Designing a minibinder against SecB

The starting design is a 72-residue minibinder that lies against the preprotein translocase subunit SecB from Actinomyces, using a helix and a strand.

Target sequence: MSADRRYENARDLLPVLELNRVTAYEVAGKRVPSSETTEIKSSMESMIGGEEGVAFIFRVRQRVKTDEAEITADFEVEYRFSEPGGQISEDALVEFAEKVAFMALVPYLRESVHTTAMRLGVQPPLLGMVRQGEFRLRAEDEIVSGRDPQD

Starting binder sequence: EEEEEEEEEIEMSPEEYEKFFDLGMRLFLILLALFFGPDPPPDDFTATGTVTKIRRGGRTYYVFRLHIEATV

Computed backbone of the complex, before any changes:
């Protein structure tokens, strides 16, 4: 029955990891003073892990500050083993987080950010910053201002 | 909810770091694509991202943090 104590892909986890809870840690927004500059700041924090053999946790906090508003959404999904669990390989952890847990979390984040922006009468501010292939962290986690910071 | 416990940062191999950093970036890009659709990127931006591995109360987590600034 549980002779297979190691899970190497998300497909093997699906029958044994059940969504147990969705938690909203923060849903917030406020308009900012109109004398602001044109800078947009965004941060995302995610936490992936949990107690081995017991539970898998995936939490995403997104905060965006524009010249119009500051919006925060912070949600978590918890999956629990329906029977005594085992070890999850790094590859299975990554796959489950990306293809299963994130898909469960996205609707909550999307609805929260969208609804907050509508209530404040502002536009969602992140369009276009990341869609193009030319955006990326080429400078290996360093500052990239435009595409040629060395000029 | 637990009491605030001591966090311990755990070292990661370069391979482990890249794997979870790439995951974090993919999640961020997917989130933005789902919310906002295709638009041109801004002319100026800076981005800083990190991954840390921590242990808190017998639980192990990978924490991805990304910060982006842009002028529009």
């Amino acid at each position: 029955m549980s002779a297979d104590r190691r899970y190497e892909n998300a497909r093997d986890l699906l029958p044994v990891l059940e969504l147990n809870r969705v938690t909203a840690y923060e849903v917030a927004g406020k308009r900012v003073p109109s004398s602001e500059t044109t800078e947009i700041k965004s941060s995302m924090e995610s936490m992936i892990g949990g107690e081995e053999g017991v539970a898998f946790i995936f939490r995403v906090r997104q905060r965006v500050k524009t010249d119009e508003a500051e919006i925060t959404a912070d949600f978590e999904v918890e999956y629990r083993f329906s029977e005594p669990g085992g070890q999850i390989s790094e590859d299975a952890l990554v796959e489950f987080a990306e293809k299963v847990a994130f898909m469960a979390l996205v609707p909550y984040l999307r609805e929260s950010v969208h609804t907050t922006a509508m209530r404040l009468g502002v536009q969602p501010p992140l369009l276009g910053m990341v869609r193009q292939g030319e955006f990326r962290l080429r400078a290996e986690d360093e500052i990239v201002s435009g595409r040629d910071p060395q000029d | 909810e637990e009491e605030e416990e001591e966090e311990e940062e755990i070292e990661m191999s370069p391979e482990e770091y890249e794997k979870f950093f790439d995951l974090g970036m993919r999640l961020f890009l997917i989130l933005l694509a789902l919310f906002f659709g295709p638009d041109p990127p801004p002319d100026d931006f800076t981005a800083t991202g990190t991954v840390t591995k921590i242990r808190r109360g017998g639980r192990t987590y990978y924490v991805f943090r990304l910060h982006i600034e842009a002028t529009v």

The binder's second strand pairs, backbone to backbone, with the target stretch from Thr38 to Gly50. Its helix runs past the target's acidic Glu90, Asp91 and Glu98 and nonpolar Val94, Phe102 and Val106. All structures and outcomes here are computed predictions of the interface, not measurements. Each mutant is compared with the parent, the best design so far, and every change is in the binder.

1. What do L23V, L29A, L32Y and D39M do? They give a poorer predicted binder. In the helix, Val23 still meets the target's Val94 but, being shorter than leucine, misses Glu98. The binder shifts, and its Leu27 and Ile30 lose the target's Phe58 and Phe102, which may outweigh new contacts at the other changed positions.

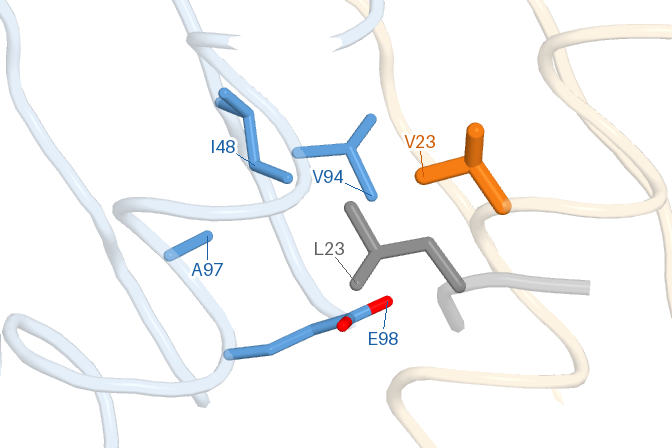
L23V near target Ile48, Val94, Ala97 and Glu98, with the old side chain gray, the new one orange and target residues blue. Throughout, dashed lines are the polar contacts of just the one model drawn; the discussion ignores those that don't recur across predictions.

2. How do L23Y and V63H fare? This mutant is also a poorer predicted binder. Tyr23 keeps the target's Val94 and Glu98, and His63, on the strand, keeps Met47. The binder's Tyr61 loses some contact, but there is no clear explanation.

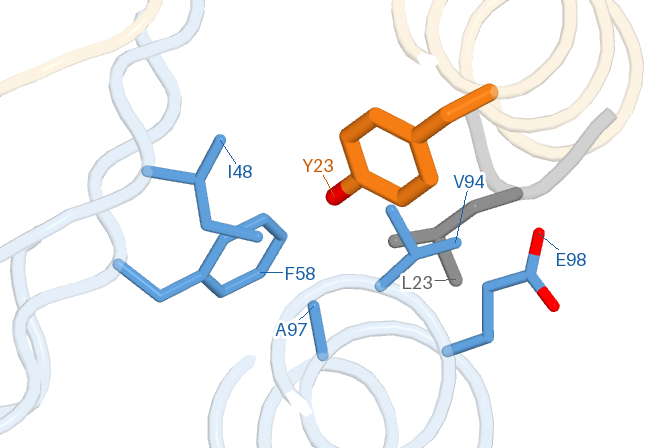
L23Y with target Phe58, Val94 and Glu98.

3. What follows from K19H, F20N, D39M and F64N? The mutant is a comparable predicted binder, and the parent stays. His19 and Asn20 hydrogen-bond to the target's Glu90, perhaps offsetting the loss of Lys19's salt bridges and Phe20's nonpolar contacts. Asn64 preserves the backbone bond to the target's Ser46.

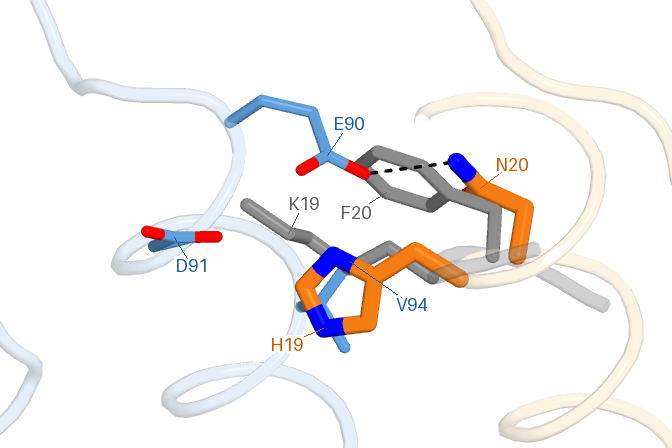
K19H and F20N by target Glu90, Asp91 and Val94, with the old binder overlaid on the new pose.

4. What about Y61L and I68D, both in the pairing strand? The result is a far poorer predicted binder. Leu61 covers less than the tyrosine ring did, giving up the target's Met47, Ile48 and Gly50. Asp68 loses the backbone bond to the target's Ser42, and the binder moves. Aspartate is a weak strand former, so it may disturb the pairing.

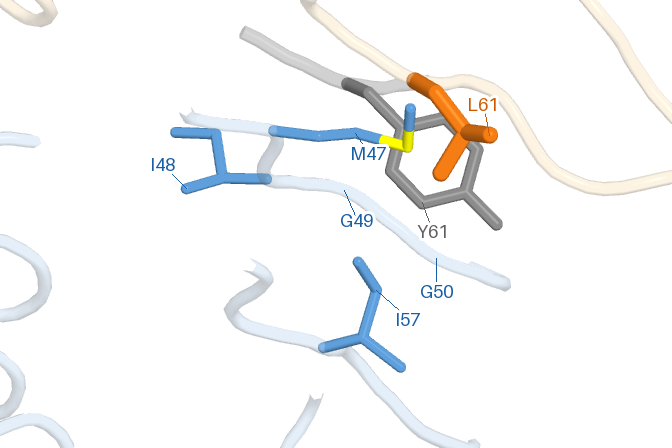
Y61L against target Met47, Ile48, Gly49, Gly50 and Ile57.

5. Where do L23F, L31K, G37M and I68R lead? They make a much poorer predicted binder. Phe23 reaches more of the target, including Ile48 and Phe58, but Lys31 leaves Phe102. Binder positions 68, 70 and 72 lose their backbone bonds to the target, so a fraying strand is a plausible cause.

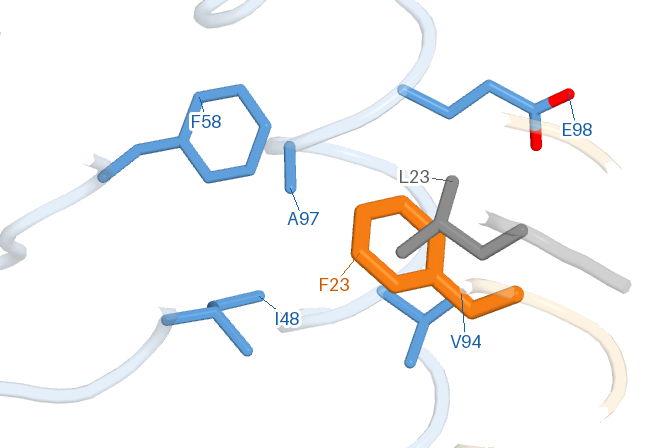
L23F among target Ile48, Phe58, Val94, Ala97 and Glu98.

6. How does the design respond to F21L, L34I, P38L and V63E? It becomes a far poorer predicted binder. As the binder shifts, Ile34 trades the target's Val106 for Phe102 and Met103. Glu63 gives up valine's contact with the target's Met47, a nonpolar neighbor that probably suits a carboxylate badly.

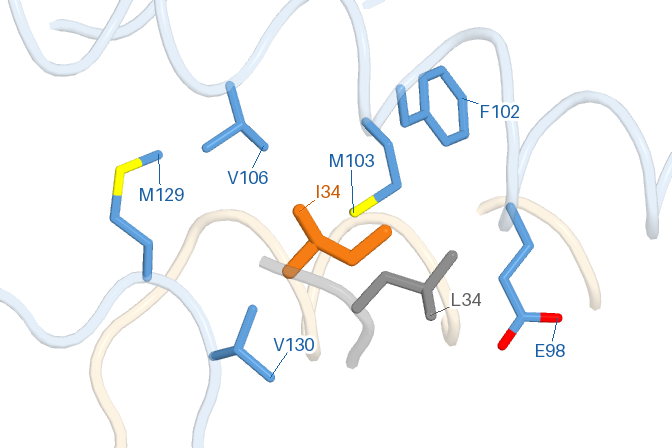
L34I near target Phe102, Met103 and Val106, with the old binder overlaid on the new pose.

7. What happens with F20P and P38L? A poorer predicted binder emerges. Pro20 loses the target's Leu93 and Val94, while Leu38, in a loop, finds no lasting partner. Asn20 lost those contacts without an overall penalty, so proline's tendency to distort a helix may matter more.

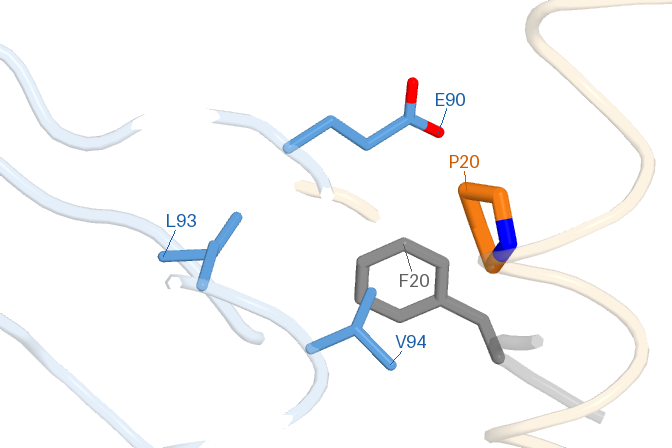
F20P beside target Glu90, Leu93 and Val94.

8. What comes of R26T, F28Y, F36L and Y62L? Together they yield a poorer predicted binder. Neutral Thr26 cannot keep arginine's salt bridge to the target's Glu98, and Leu62 no longer reaches Leu93. Tyr28 gains hydrogen bonds to the target's Ser42 and Leu36 meets Ile40, apparently too little to compensate.

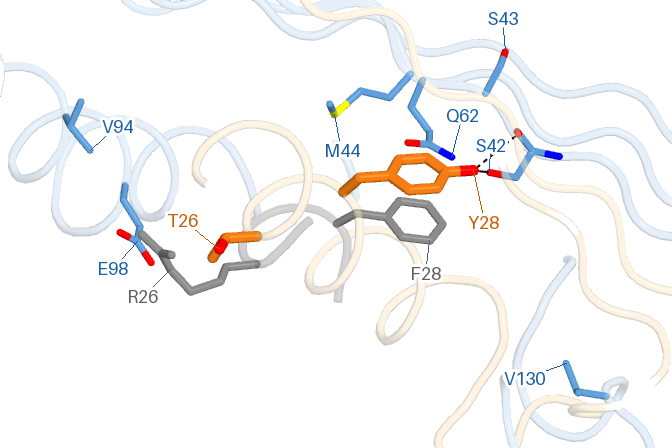
F28Y and R26T with target Ser42, Ser43, Met44 and Glu98.

9. What is the effect of K19E, L23G, Y61F and F64L? This is a much poorer predicted binder. Glu19 replaces salt bridges with likely repulsion from the target's Asp91, and Gly23, lacking a side chain, only grazes Val94. On the strand, Phe61 keeps most of tyrosine's contacts, and Leu64 takes over its contact with the target's Ile48.

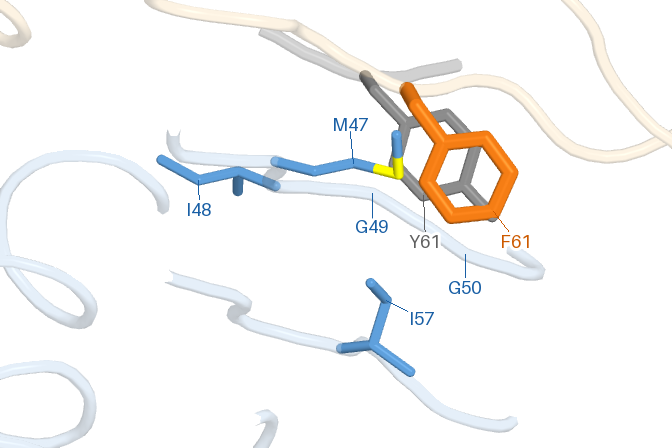
Y61F alongside target Met47, Ile48, Gly49, Gly50 and Ile57.

10. Do F21N and G37A alter anything? The mutant is an equivalent predicted binder, so the parent is kept. Neither position holds a lasting target contact before or after, which probably explains the tolerance.

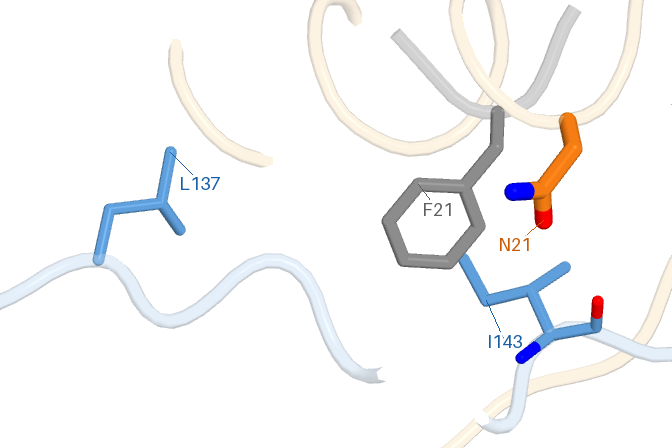
F21N with target Leu137 and Ile143.

11. How do L23V, M25K, L27N and F64K turn out? They produce a far poorer predicted binder. Leu27 sat among the target's Met44, Phe58, Glu98 and Phe102, whereas small, polar Asn27 only brushes the last two. Leaving this largely nonpolar site unfilled is a likely cost. Val23 and Lys64 keep their predecessors' contacts.

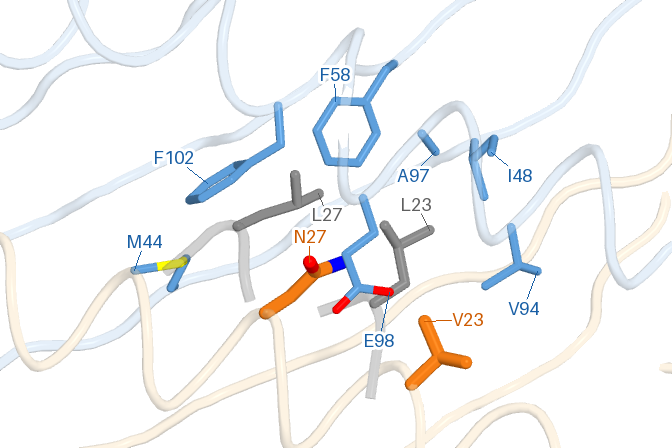
L27N and L23V near target Met44, Phe58, Val94, Glu98 and Phe102.

12. What do Y61F and F64L do by themselves? The pair makes a better predicted binder, which becomes the parent. Phe61 stays against the target's Met47, Gly49, Gly50 and Ile57, so the hydroxyl seems dispensable. Leu64 keeps the backbone bond and now nestles against the target's Ser46 and Ile48. The binder's Arg65 also gains a salt bridge to Glu45. The setback in mutant 9 therefore points to K19E, L23G or both.

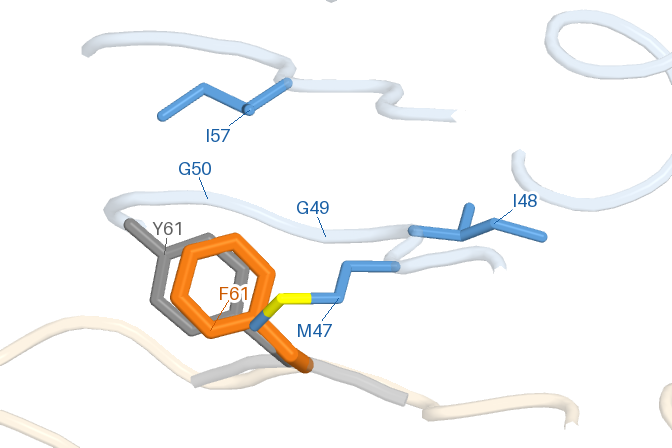
Y61F next to target Met47, Ile48, Gly49, Gly50 and Ile57.

13. And L27M, I30H, F35N and A70M? These give a better predicted binder, and all are carried forward. Flexible, nonpolar Met27 retains the target's Met44, Phe58 and Phe102, and His30 stays against Phe102. In the parent, Phe35 touches the target's Gln62 and Val113; Asn35 instead hydrogen-bonds to Gln62. Met70 adds side-chain contact with the target's Ile40 to its backbone bond. The binder shifts, and no single change can be credited.

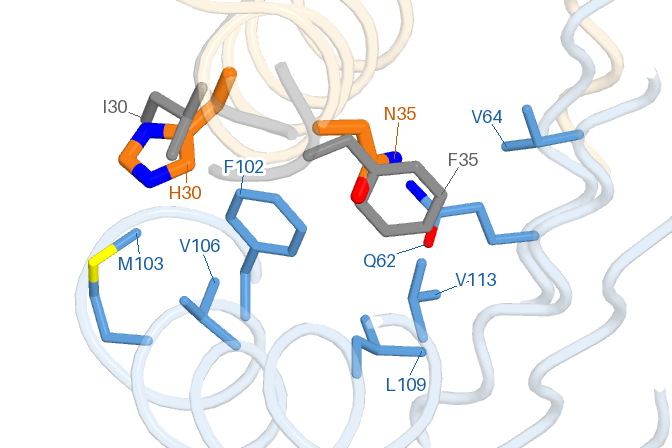
F35N and I30H with target Gln62, Phe102 and Val113.

14. What do P40M and H67L bring? The mutant is neither a better nor a poorer predicted binder, and is set aside. Loop position 40 stays clear of the target, and Leu67 touches Ser43 as histidine did. The binder's Asn35 loses its hydrogen bond while Glu69 gains a salt bridge to Lys41, possibly an even trade.

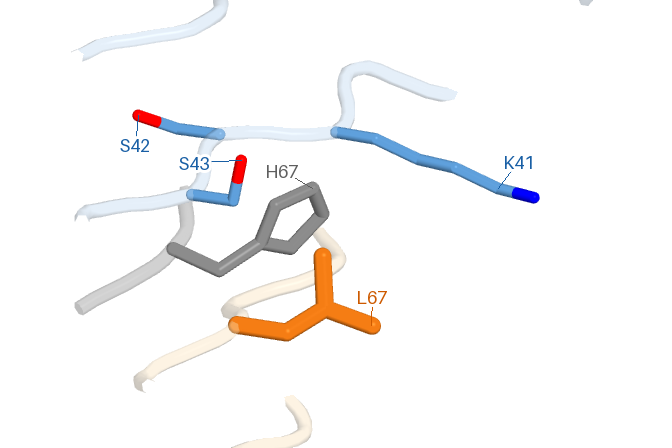
H67L near target Lys41, Ser42 and Ser43.

15. How do M27R and R59L play out? The outcome is a far poorer predicted binder. Arg27 forms a salt bridge with the target's Glu98 but loses Phe58, and the binder moves. Leu59 keeps the target's Gly50 and Glu51, though without a positive charge beside that glutamate. Like the Asn27 result, this suggests that position 27 needs a nonpolar side chain.

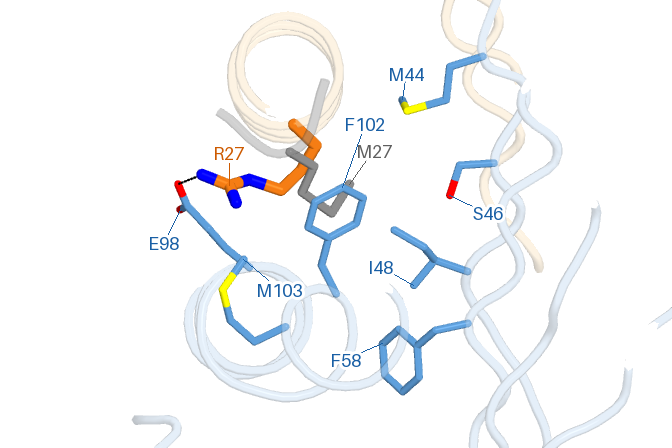
M27R among target Met44, Phe58, Glu98 and Phe102.

16. What results from T48H and H67W? This is about as good a predicted binder as the parent, which remains. His48, on the first strand, is away from the target, and Trp67 simply takes over the contact with Ser43. Position 67 appears to accept varied side chains.

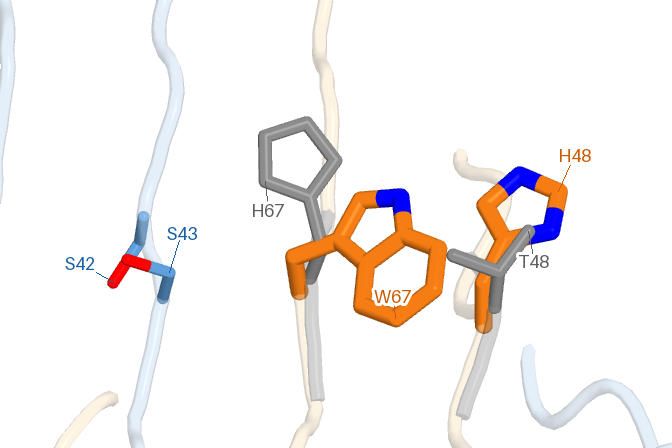
H67W and T48H with target Ser42 and Ser43, the old binder overlaid on the new pose.

17. What happens with R26H, L31M, L34F and R59F? They leave a poorer predicted binder. His26 has only a hydrogen bond to the target's Glu98 where arginine had a salt bridge, and bulkier Phe34 moves from Val106 to Arg110. Either may be costly, since Met31 and Phe59 retain the earlier contacts.

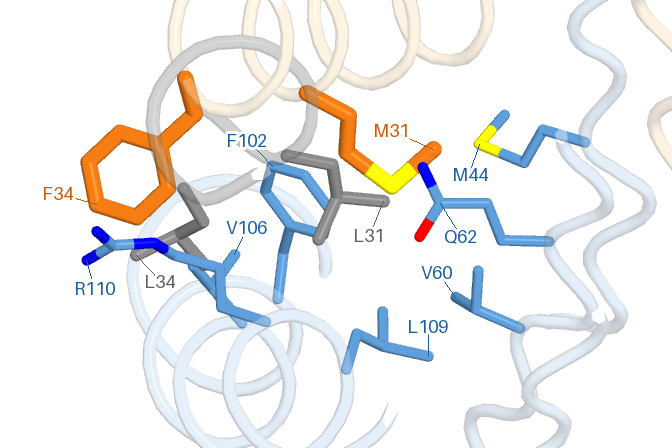
L31M and L34F with target Met44, Gln62, Phe102, Val106 and Arg110.

The best predicted binder overall is mutant 13, which differs from the start by L27M, I30H, F35N, Y61F, F64L and A70M.

Final binder sequence: EEEEEEEEEIEMSPEEYEKFFDLGMRMFLHLLALNFGPDPPPDDFTATGTVTKIRRGGRTFYVLRLHIEMTV

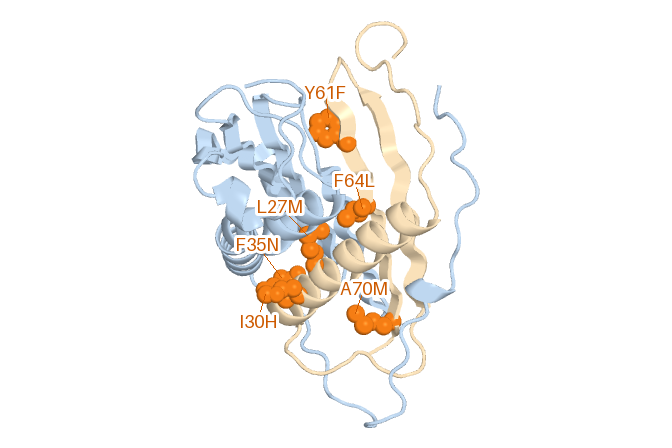
The final complex, with the target pale blue, the binder pale orange and side chains that differ from the start as orange spheres.

What does this target want? Because changes come in groups, these preferences are inferences. The predictions favor a strand paired all the way from target Thr38 to Gly50, with an aromatic ring at binder position 61, leucine at 64 against target Ile48 and methionine at 70 against Ile40.

In the helix, they favor leucine at 23 against target Val94, methionine or leucine at 27 against Met44, Phe58 and Phe102, and leucine at 31 and 34 against Phe102 and Val106. Arg26 complements target Glu98, and Asn35 offers Gln62 a polar partner. Lysine or histidine at 19 suits the acidic Glu90 and Asp91.

The predictions argue against polar or charged side chains at 27, charges at 68, glutamate at 19 or 63, and proline at 20. Every mutant that replaces Leu23, Arg26 or Leu34 is a poorer predicted binder, while positions 40, 48 and 67 appear to leave room for variation.